Target, a bacterial nucleoid-associated protein: MSILDQGKMLLKAKQMQKELKNIEVEAQSGDGSITVVVNGEMHLKELTLDESFLKPENKRQLEKNIQQTISEAMSRAQAITAEKTREIMKGMNLNIPGL

Starting nanobody, numbered sequentially along the chain: QVQLQESGGGLVQAGGSLRLSCAASGSTSGINGMGWYRQAPGKEREFVAGILRVGTKRYADSVKGRFTISRDNAKNTVYLQMNSLKPEDTAVYYCAVDYDKPLTYPSTEEEEYDYWGQGTQVTVSS

The two are predicted to dock like this:
């Protein structure tokens, strides 16, 4: 891999990171009690609970819904990152093992 | 076919807010991505924000933090809430949708959008 190819890869990686900050994934629990927003960098940007569910008897269900909703959002964000990484590798015509 | 109807444009002072709406009608079951582009006088049309049916969103760097895209899948309507408006936001805003595209995140490429609205003027005075 040439020095020029390394410079192109670094520039594309920085551009991808900037684009990922601008992509947001929103997930919601099945009962609507939890809404989560995660960006393409896997940062949790928003966690919203529906006020009508804020009761002691809902504690365990809310905890489960939060965990499940965050996991869903992160899984979708990770898929986006993987796709954009493949696009960069294909556009640079690089043969990188394991990618 | 798909028809798009934009609304909500107008004149607003800098720092103000507007909310744009775009309702899709016709053969809407194939729509996945919906989004907004804008074109200022003498400039090329540029991507503003996009959203997929599953709620995945994408913003242009110039509007991130100020604009919020959302959609109502039951009404096939996309919204753009524009806050902290600047004179540089003055443009014709176009609604665009894809058709039958298996996107995992909104595209910024115009050719990925199959149907376009007529545009709505947004003017931000200083």
């Amino acid at each position: 891999m040439s020095i020029l190819d390394q410079g192109k890869m670094l520039l594309k990686a920085k551009q991808m990171q900037k684009e990922l900050k601008n992509i947001e994934v929103e997930a919601q629990s099945g009962d609507g009690s939890i809404t989560v927003v995660v960006n393409g960098e896997m940062h949790l940007k928003e966690l919203t609970l529906d006020e009508s569910f804020l009761k002691p008897e809902n504690k365990r269900q809310l905890e489960k819904n939060i965990q499940q909703t965050i996991s869903e959002a992160m899984s979708r964000a990770q898929a986006i990152t993987a796709e954009k990484t493949r696009e960069i590798m294909k556009g640079m015509n690089l043969n990188i093992p394991g990618l | 076919q798909v028809q798009l109807q934009e609304s909500g444009g107008g004149l607003v002072q800098a720092g103000g807010s507007l909310r744009l709406s775009c309702a899709a009608s016709g053969s809407t079951s194939g729509i996945n991505g919906m989004g907004w582009y804008r074109q200022a006088p003498g400039k090329e049309r540029e991507f503003v924000a996009g959203i997929l049916r599953v709620g995945t969103k994408r913003y242009a760097d110039s509007v991130k933090g100020r604009f919020t895209i959302s959609r109502d899948n039951a009404k096939n309507t996309v919204y753009l809430q524009m806050n902290s408006l600047k004179p540089e936001d003055t443009a014709v805003y176009y609604c665009a949708v894809d058709y039958d595209k298996p996107l995992t995140y909104p595209s910024t490429e115009e050719e990925e959008y199959d149907y376009w609205g007529q545009g709505t003027q947004v003017t931000v005075s200083s």

All structures and binding effects described here were predicted by a model, and none is an experimental finding.

The first variant changed K to R at position 57, in CDR2, and Y to L at position 99, in CDR3. The pair was predicted to be beneficial for binding. Binder K57 had formed a backbone hydrogen bond with target strand residue E24 and a salt bridge with E26. R57 kept both, and also lay against E24 and formed a salt bridge with it. Position 99 had no steady target contact either way. Arginine's broad charged group plausibly suited the neighbouring glutamates, but neither change was tested alone. Both were carried forward in the running best.

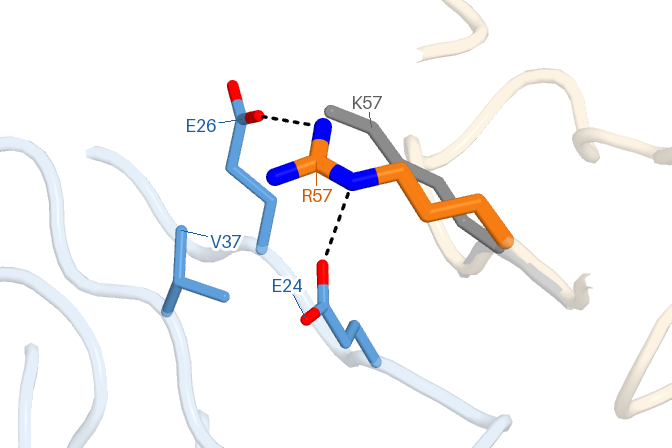
K to R at position 57 with target E24, E26 and V37, showing the old side chain in gray, the new one in orange and target residues in blue. Dashes in these pictures mark polar contacts in a single prediction; the description keeps to bonds found in a majority of the models.

The next variant changed R to G at position 57, which seemed to leave predicted affinity much lower. The model could no longer place the binder with confidence. Glycine removed the side chain that paired with target E24 and E26, and its flexibility may also have loosened the backbone pairing.

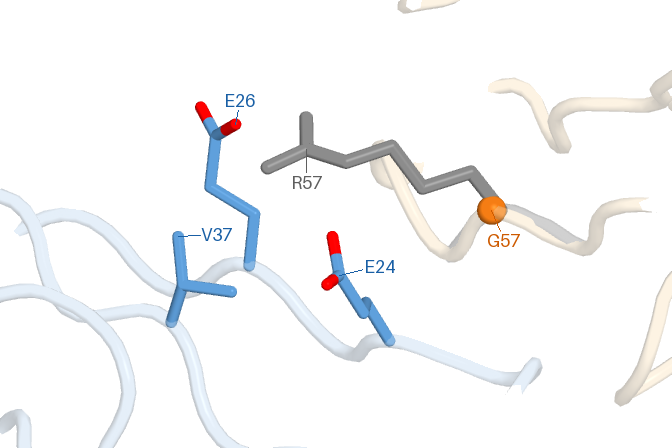
R to G at position 57, laid onto the earlier design's pose, with target E24, E26 and V37.

Introducing T to K at position 56, in CDR2, sharply decreased predicted affinity. Binder T56 had only brushed target I23, E24, V25, R76 and I80, and with lysine no reliable binding geometry emerged. A long, positive side chain probably fitted poorly beside these hydrophobic residues and the positive R76.

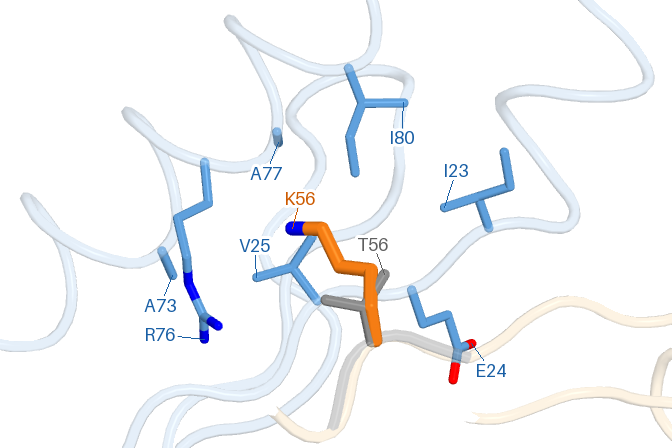
T to K at position 56, laid onto the earlier design's pose, with target residues including I23, V25, R76 and I80.

Changing V to D at position 54, in CDR2, was a probable improvement in modelled binding. In the running best, V54 had only grazed target E26 and R76. D54 formed a salt bridge with R76, on a target helix, and a backbone hydrogen bond to the same residue. The carboxylate gave the arginine a charge partner that valine could not supply. This change was carried forward.

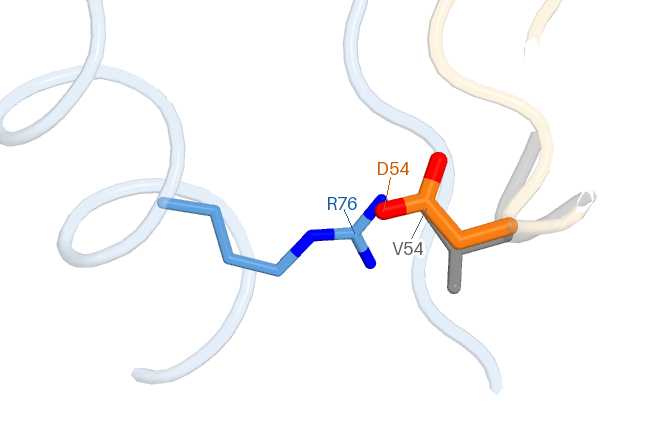
V to D at position 54 with target R76.

Changing T to K at position 104, in CDR3, yielded a binder expected to grip the target about as firmly as the running best. Binder T104 had hydrogen-bonded to target E83. K104 rested against E83 but formed no salt bridge, despite their opposite charges. One modest contact apparently replaced another, and T104 stayed.

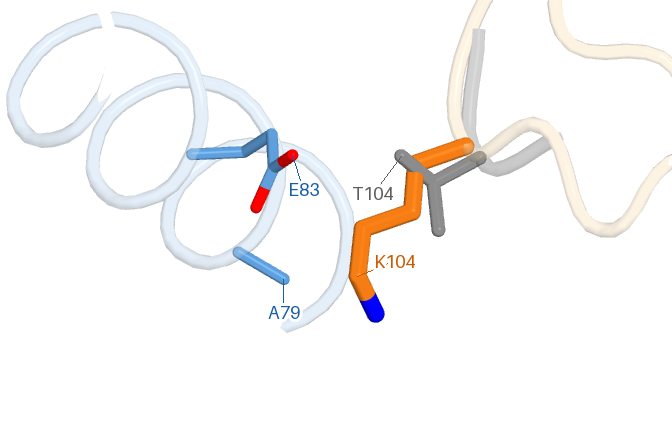
T to K at position 104 with target A79 and E83.

Changing Y to V at position 105, in CDR3, was predicted to be detrimental to binding. Binder Y105 had lain across target I23, I80, E83 and K84 and hydrogen-bonded to E87. V105 still reached the isoleucines but lost the rest. A small hydrophobic side chain seemed unable to replace the ring's reach and its polar tip.

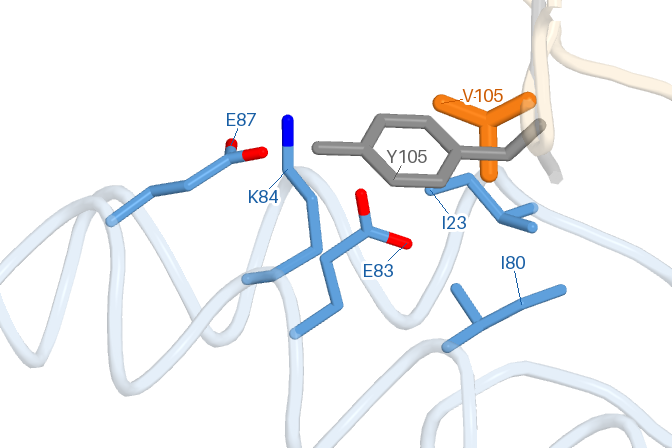
Y to V at position 105 with target I23, I80, E83, K84 and E87.

Another variant combined R to L at position 57 with T to N at position 104, and this appeared to leave predicted affinity far lower. The model found no dependable placement for it. Leucine could not preserve the salt bridges to target E24 and E26, a likely cause given the glycine result. The loss of threonine's hydrogen bond to target E83 could also have mattered, and the effects could not be separated.

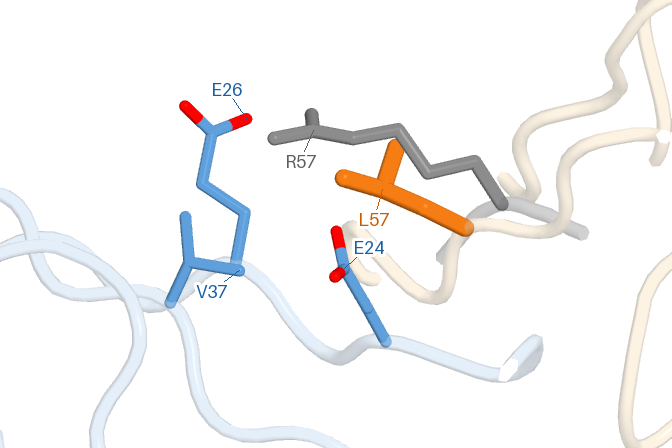
R to L at position 57 with target E24, E26 and V37.

Introducing T to N at position 56 greatly decreased computed affinity. In the running best, which now carried D54, binder T56 hydrogen-bonded to target R76. N56 also bonded to R76 and added contact with target V25, but binder D54 lost its backbone hydrogen bond to R76. The larger amide may have disturbed the loop, although these contacts hardly explained so large a drop.

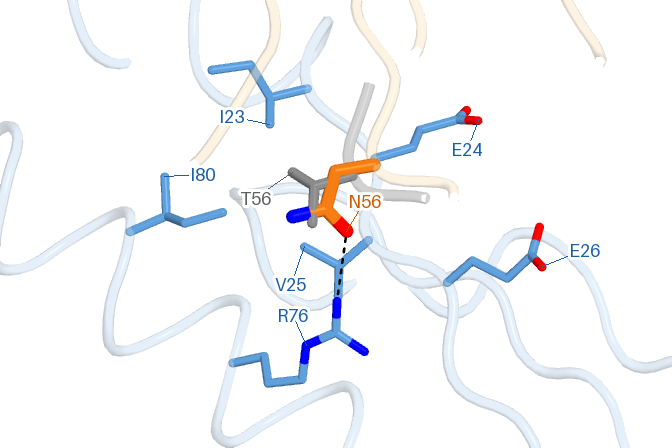
T to N at position 56 with target residues including V25, R76 and I80.

Changing T to V at position 56 together with Y to F at position 105 was a probable severe impairment in the model. No trustworthy complex was obtained. Each change removed a hydroxyl while roughly preserving shape: that of T56 had served target R76, and that of Y105 target E87. Losing both polar anchors may have been too much, but this variant could not apportion the effect.

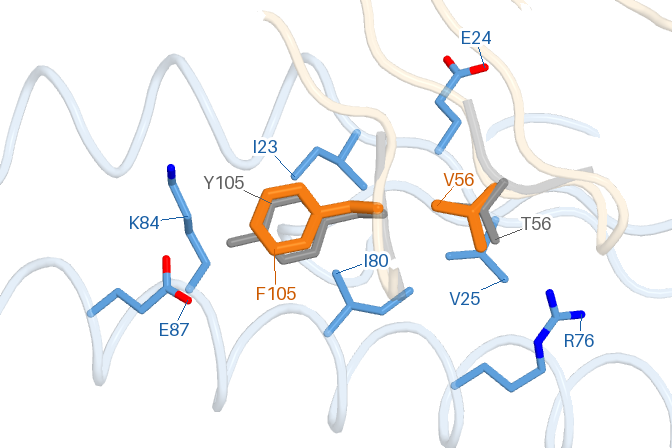
Y to F at position 105 and T to V at position 56, with target residues including I23, R76, I80 and E87.

Changing D to Q at position 54 yielded a binder predicted to grip the target less firmly. Q54 retained the backbone hydrogen bond to target R76 but lost the salt bridge. Together with the earlier valine, this suggested that negative charge was what made aspartate useful, and that a neutral polar group was not enough.

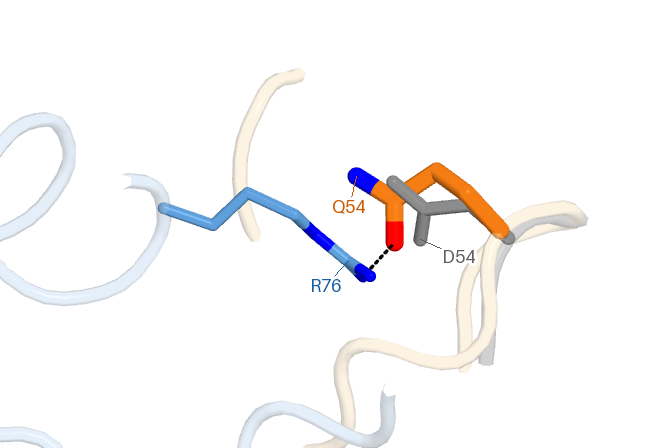
D to Q at position 54 with target R76.

Changing Y to W at position 105 was predicted to be strongly detrimental to binding. W105 kept contact with target I23, I80 and K84 and newly reached L20, but lost the contact with E83 and the hydrogen bond to E87. Extra hydrophobic surface did not compensate. With valine also disfavored, the site seemed to suit tyrosine's particular shape and hydroxyl.

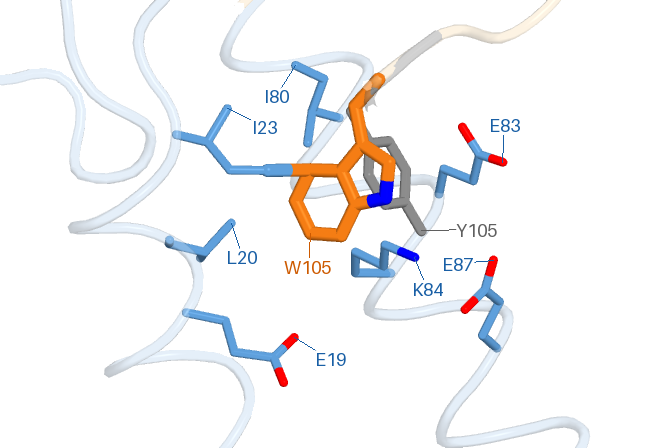
Y to W at position 105 with target residues including L20, I23, I80, K84 and E87.

It seemed that changing R to Q at position 57 left modelled affinity much lower. The binder adopted a different pose, in which Q57 had no lasting contact with the target. Glutamine is long and polar but uncharged, so it could not reproduce the salt bridges to target E24 and E26. Every variant lacking a positive charge here had fared badly, suggesting that the charge helped set the binder's orientation.

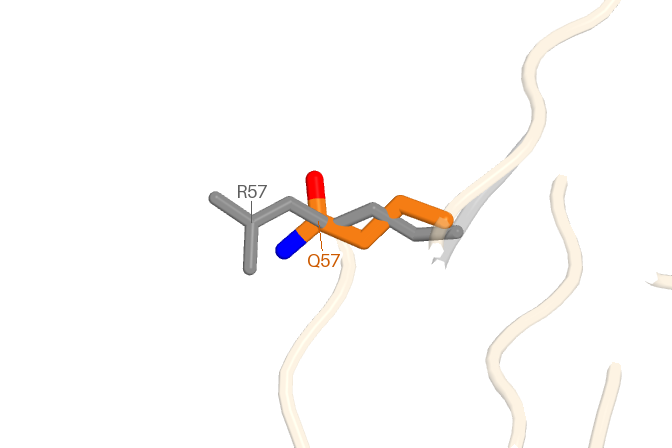
R to Q at position 57, with the old binder laid onto the new pose and no target residue close enough to be drawn.

Introducing T to V at position 56 on its own decreased predicted affinity. V56 touched target I80 but could not make threonine's hydrogen bond to R76. The two side chains are nearly the same shape, so the hydroxyl probably mattered. The drop was smaller than when Y to F at position 105 accompanied it, implying that the phenylalanine had added a cost, at least in that combination.

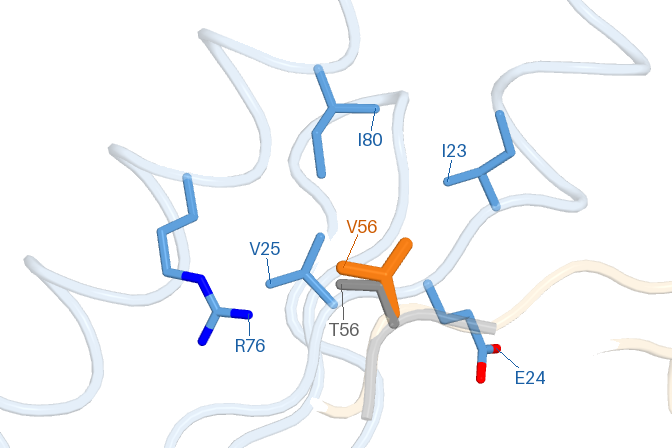
T to V at position 56 with target I23, E24, V25, R76 and I80.

Changing G to S at position 30, in CDR1, was a probable wash for computed binding. Neither residue engaged the target consistently. Elsewhere, binder T104 gained contact with target I80, without an evident benefit. G30 was retained.

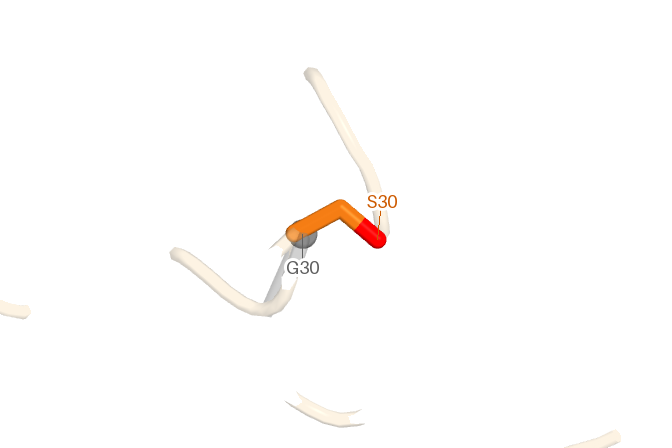
G to S at position 30, with no target residue close enough to be drawn.

Changing R to Y at position 58, in CDR2, yielded a binder expected to grip the target far less firmly. Binder R58 had formed a salt bridge with target E19 and rested on I23, while sitting close to the like-charged K84. With tyrosine, the model could not settle on a binding mode. Any relief of that repulsion was apparently outweighed by losing the salt bridge or by accommodating a rigid ring.

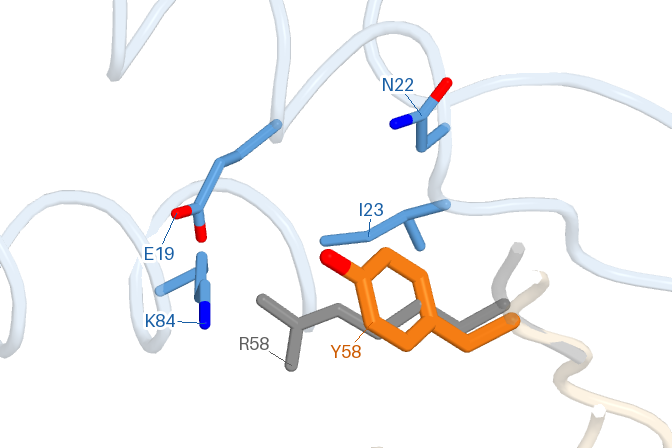
R to Y at position 58 with target E19, N22, I23 and K84.

Changing T to I at position 104 was predicted to be beneficial for binding. I104 gave up the hydrogen bond to target E83 and instead nestled against A79, I80 and E83 along the helix. A branched hydrophobic side chain probably covered this partly nonpolar patch better than threonine or lysine had. The change was carried forward.

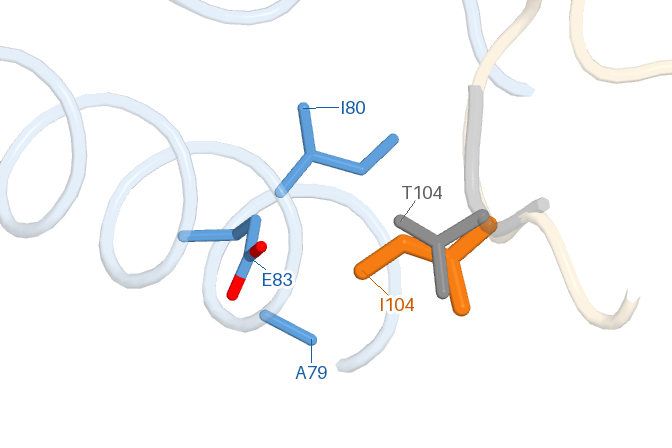
T to I at position 104 with target A79, I80 and E83.

That variant was the best overall, carrying V to D at position 54, K to R at position 57, Y to L at position 99 and T to I at position 104. It was predicted to bind far better than the starting design, with moderate confidence in the modelled interface.

Final nanobody: QVQLQESGGGLVQAGGSLRLSCAASGSTSGINGMGWYRQAPGKEREFVAGILRDGTRRYADSVKGRFTISRDNAKNTVYLQMNSLKPEDTAVYYCAVDLDKPLIYPSTEEEEYDYWGQGTQVTVSS

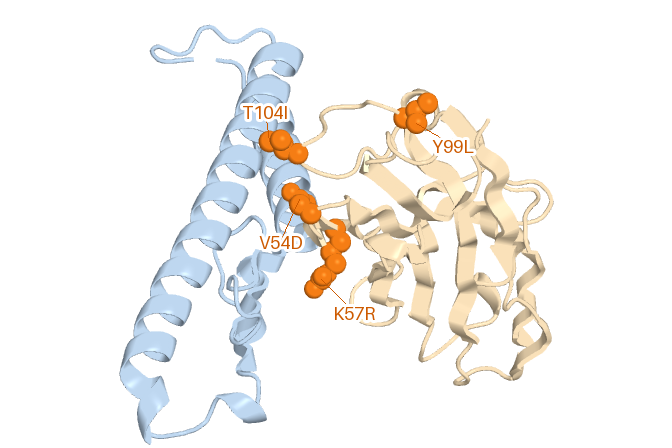
The whole final complex, with the target in pale blue, the binder in pale orange and side chains that differ from the start as orange spheres.

The predictions favored a binder whose CDR2 matched the target's charges: aspartate at position 54 for target R76, arginine at 57 for E24 and E26, and arginine at 58 for E19. At position 56 they favored threonine, small and able to hydrogen-bond to R76. Backbone hydrogen bonds from binder R57 and Y59 to target E24 and N22 supported this arrangement. Binder framework residues D61 and K64 added contacts around target K18, K21 and N22, though neither they nor Y59 were varied.

In CDR3, the predictions favored hydrophobic isoleucine at position 104 against target A79, I80 and E83, and tyrosine at 105, with its ring over I23 and I80 and its hydroxyl available to E87. Positions 30 and 99 made no steady target contact. The model disfavored neutral replacements at 54, 57 and 58, a larger side chain or loss of the hydroxyl at 56, and either a smaller or a bulkier hydrophobic residue in place of Y105.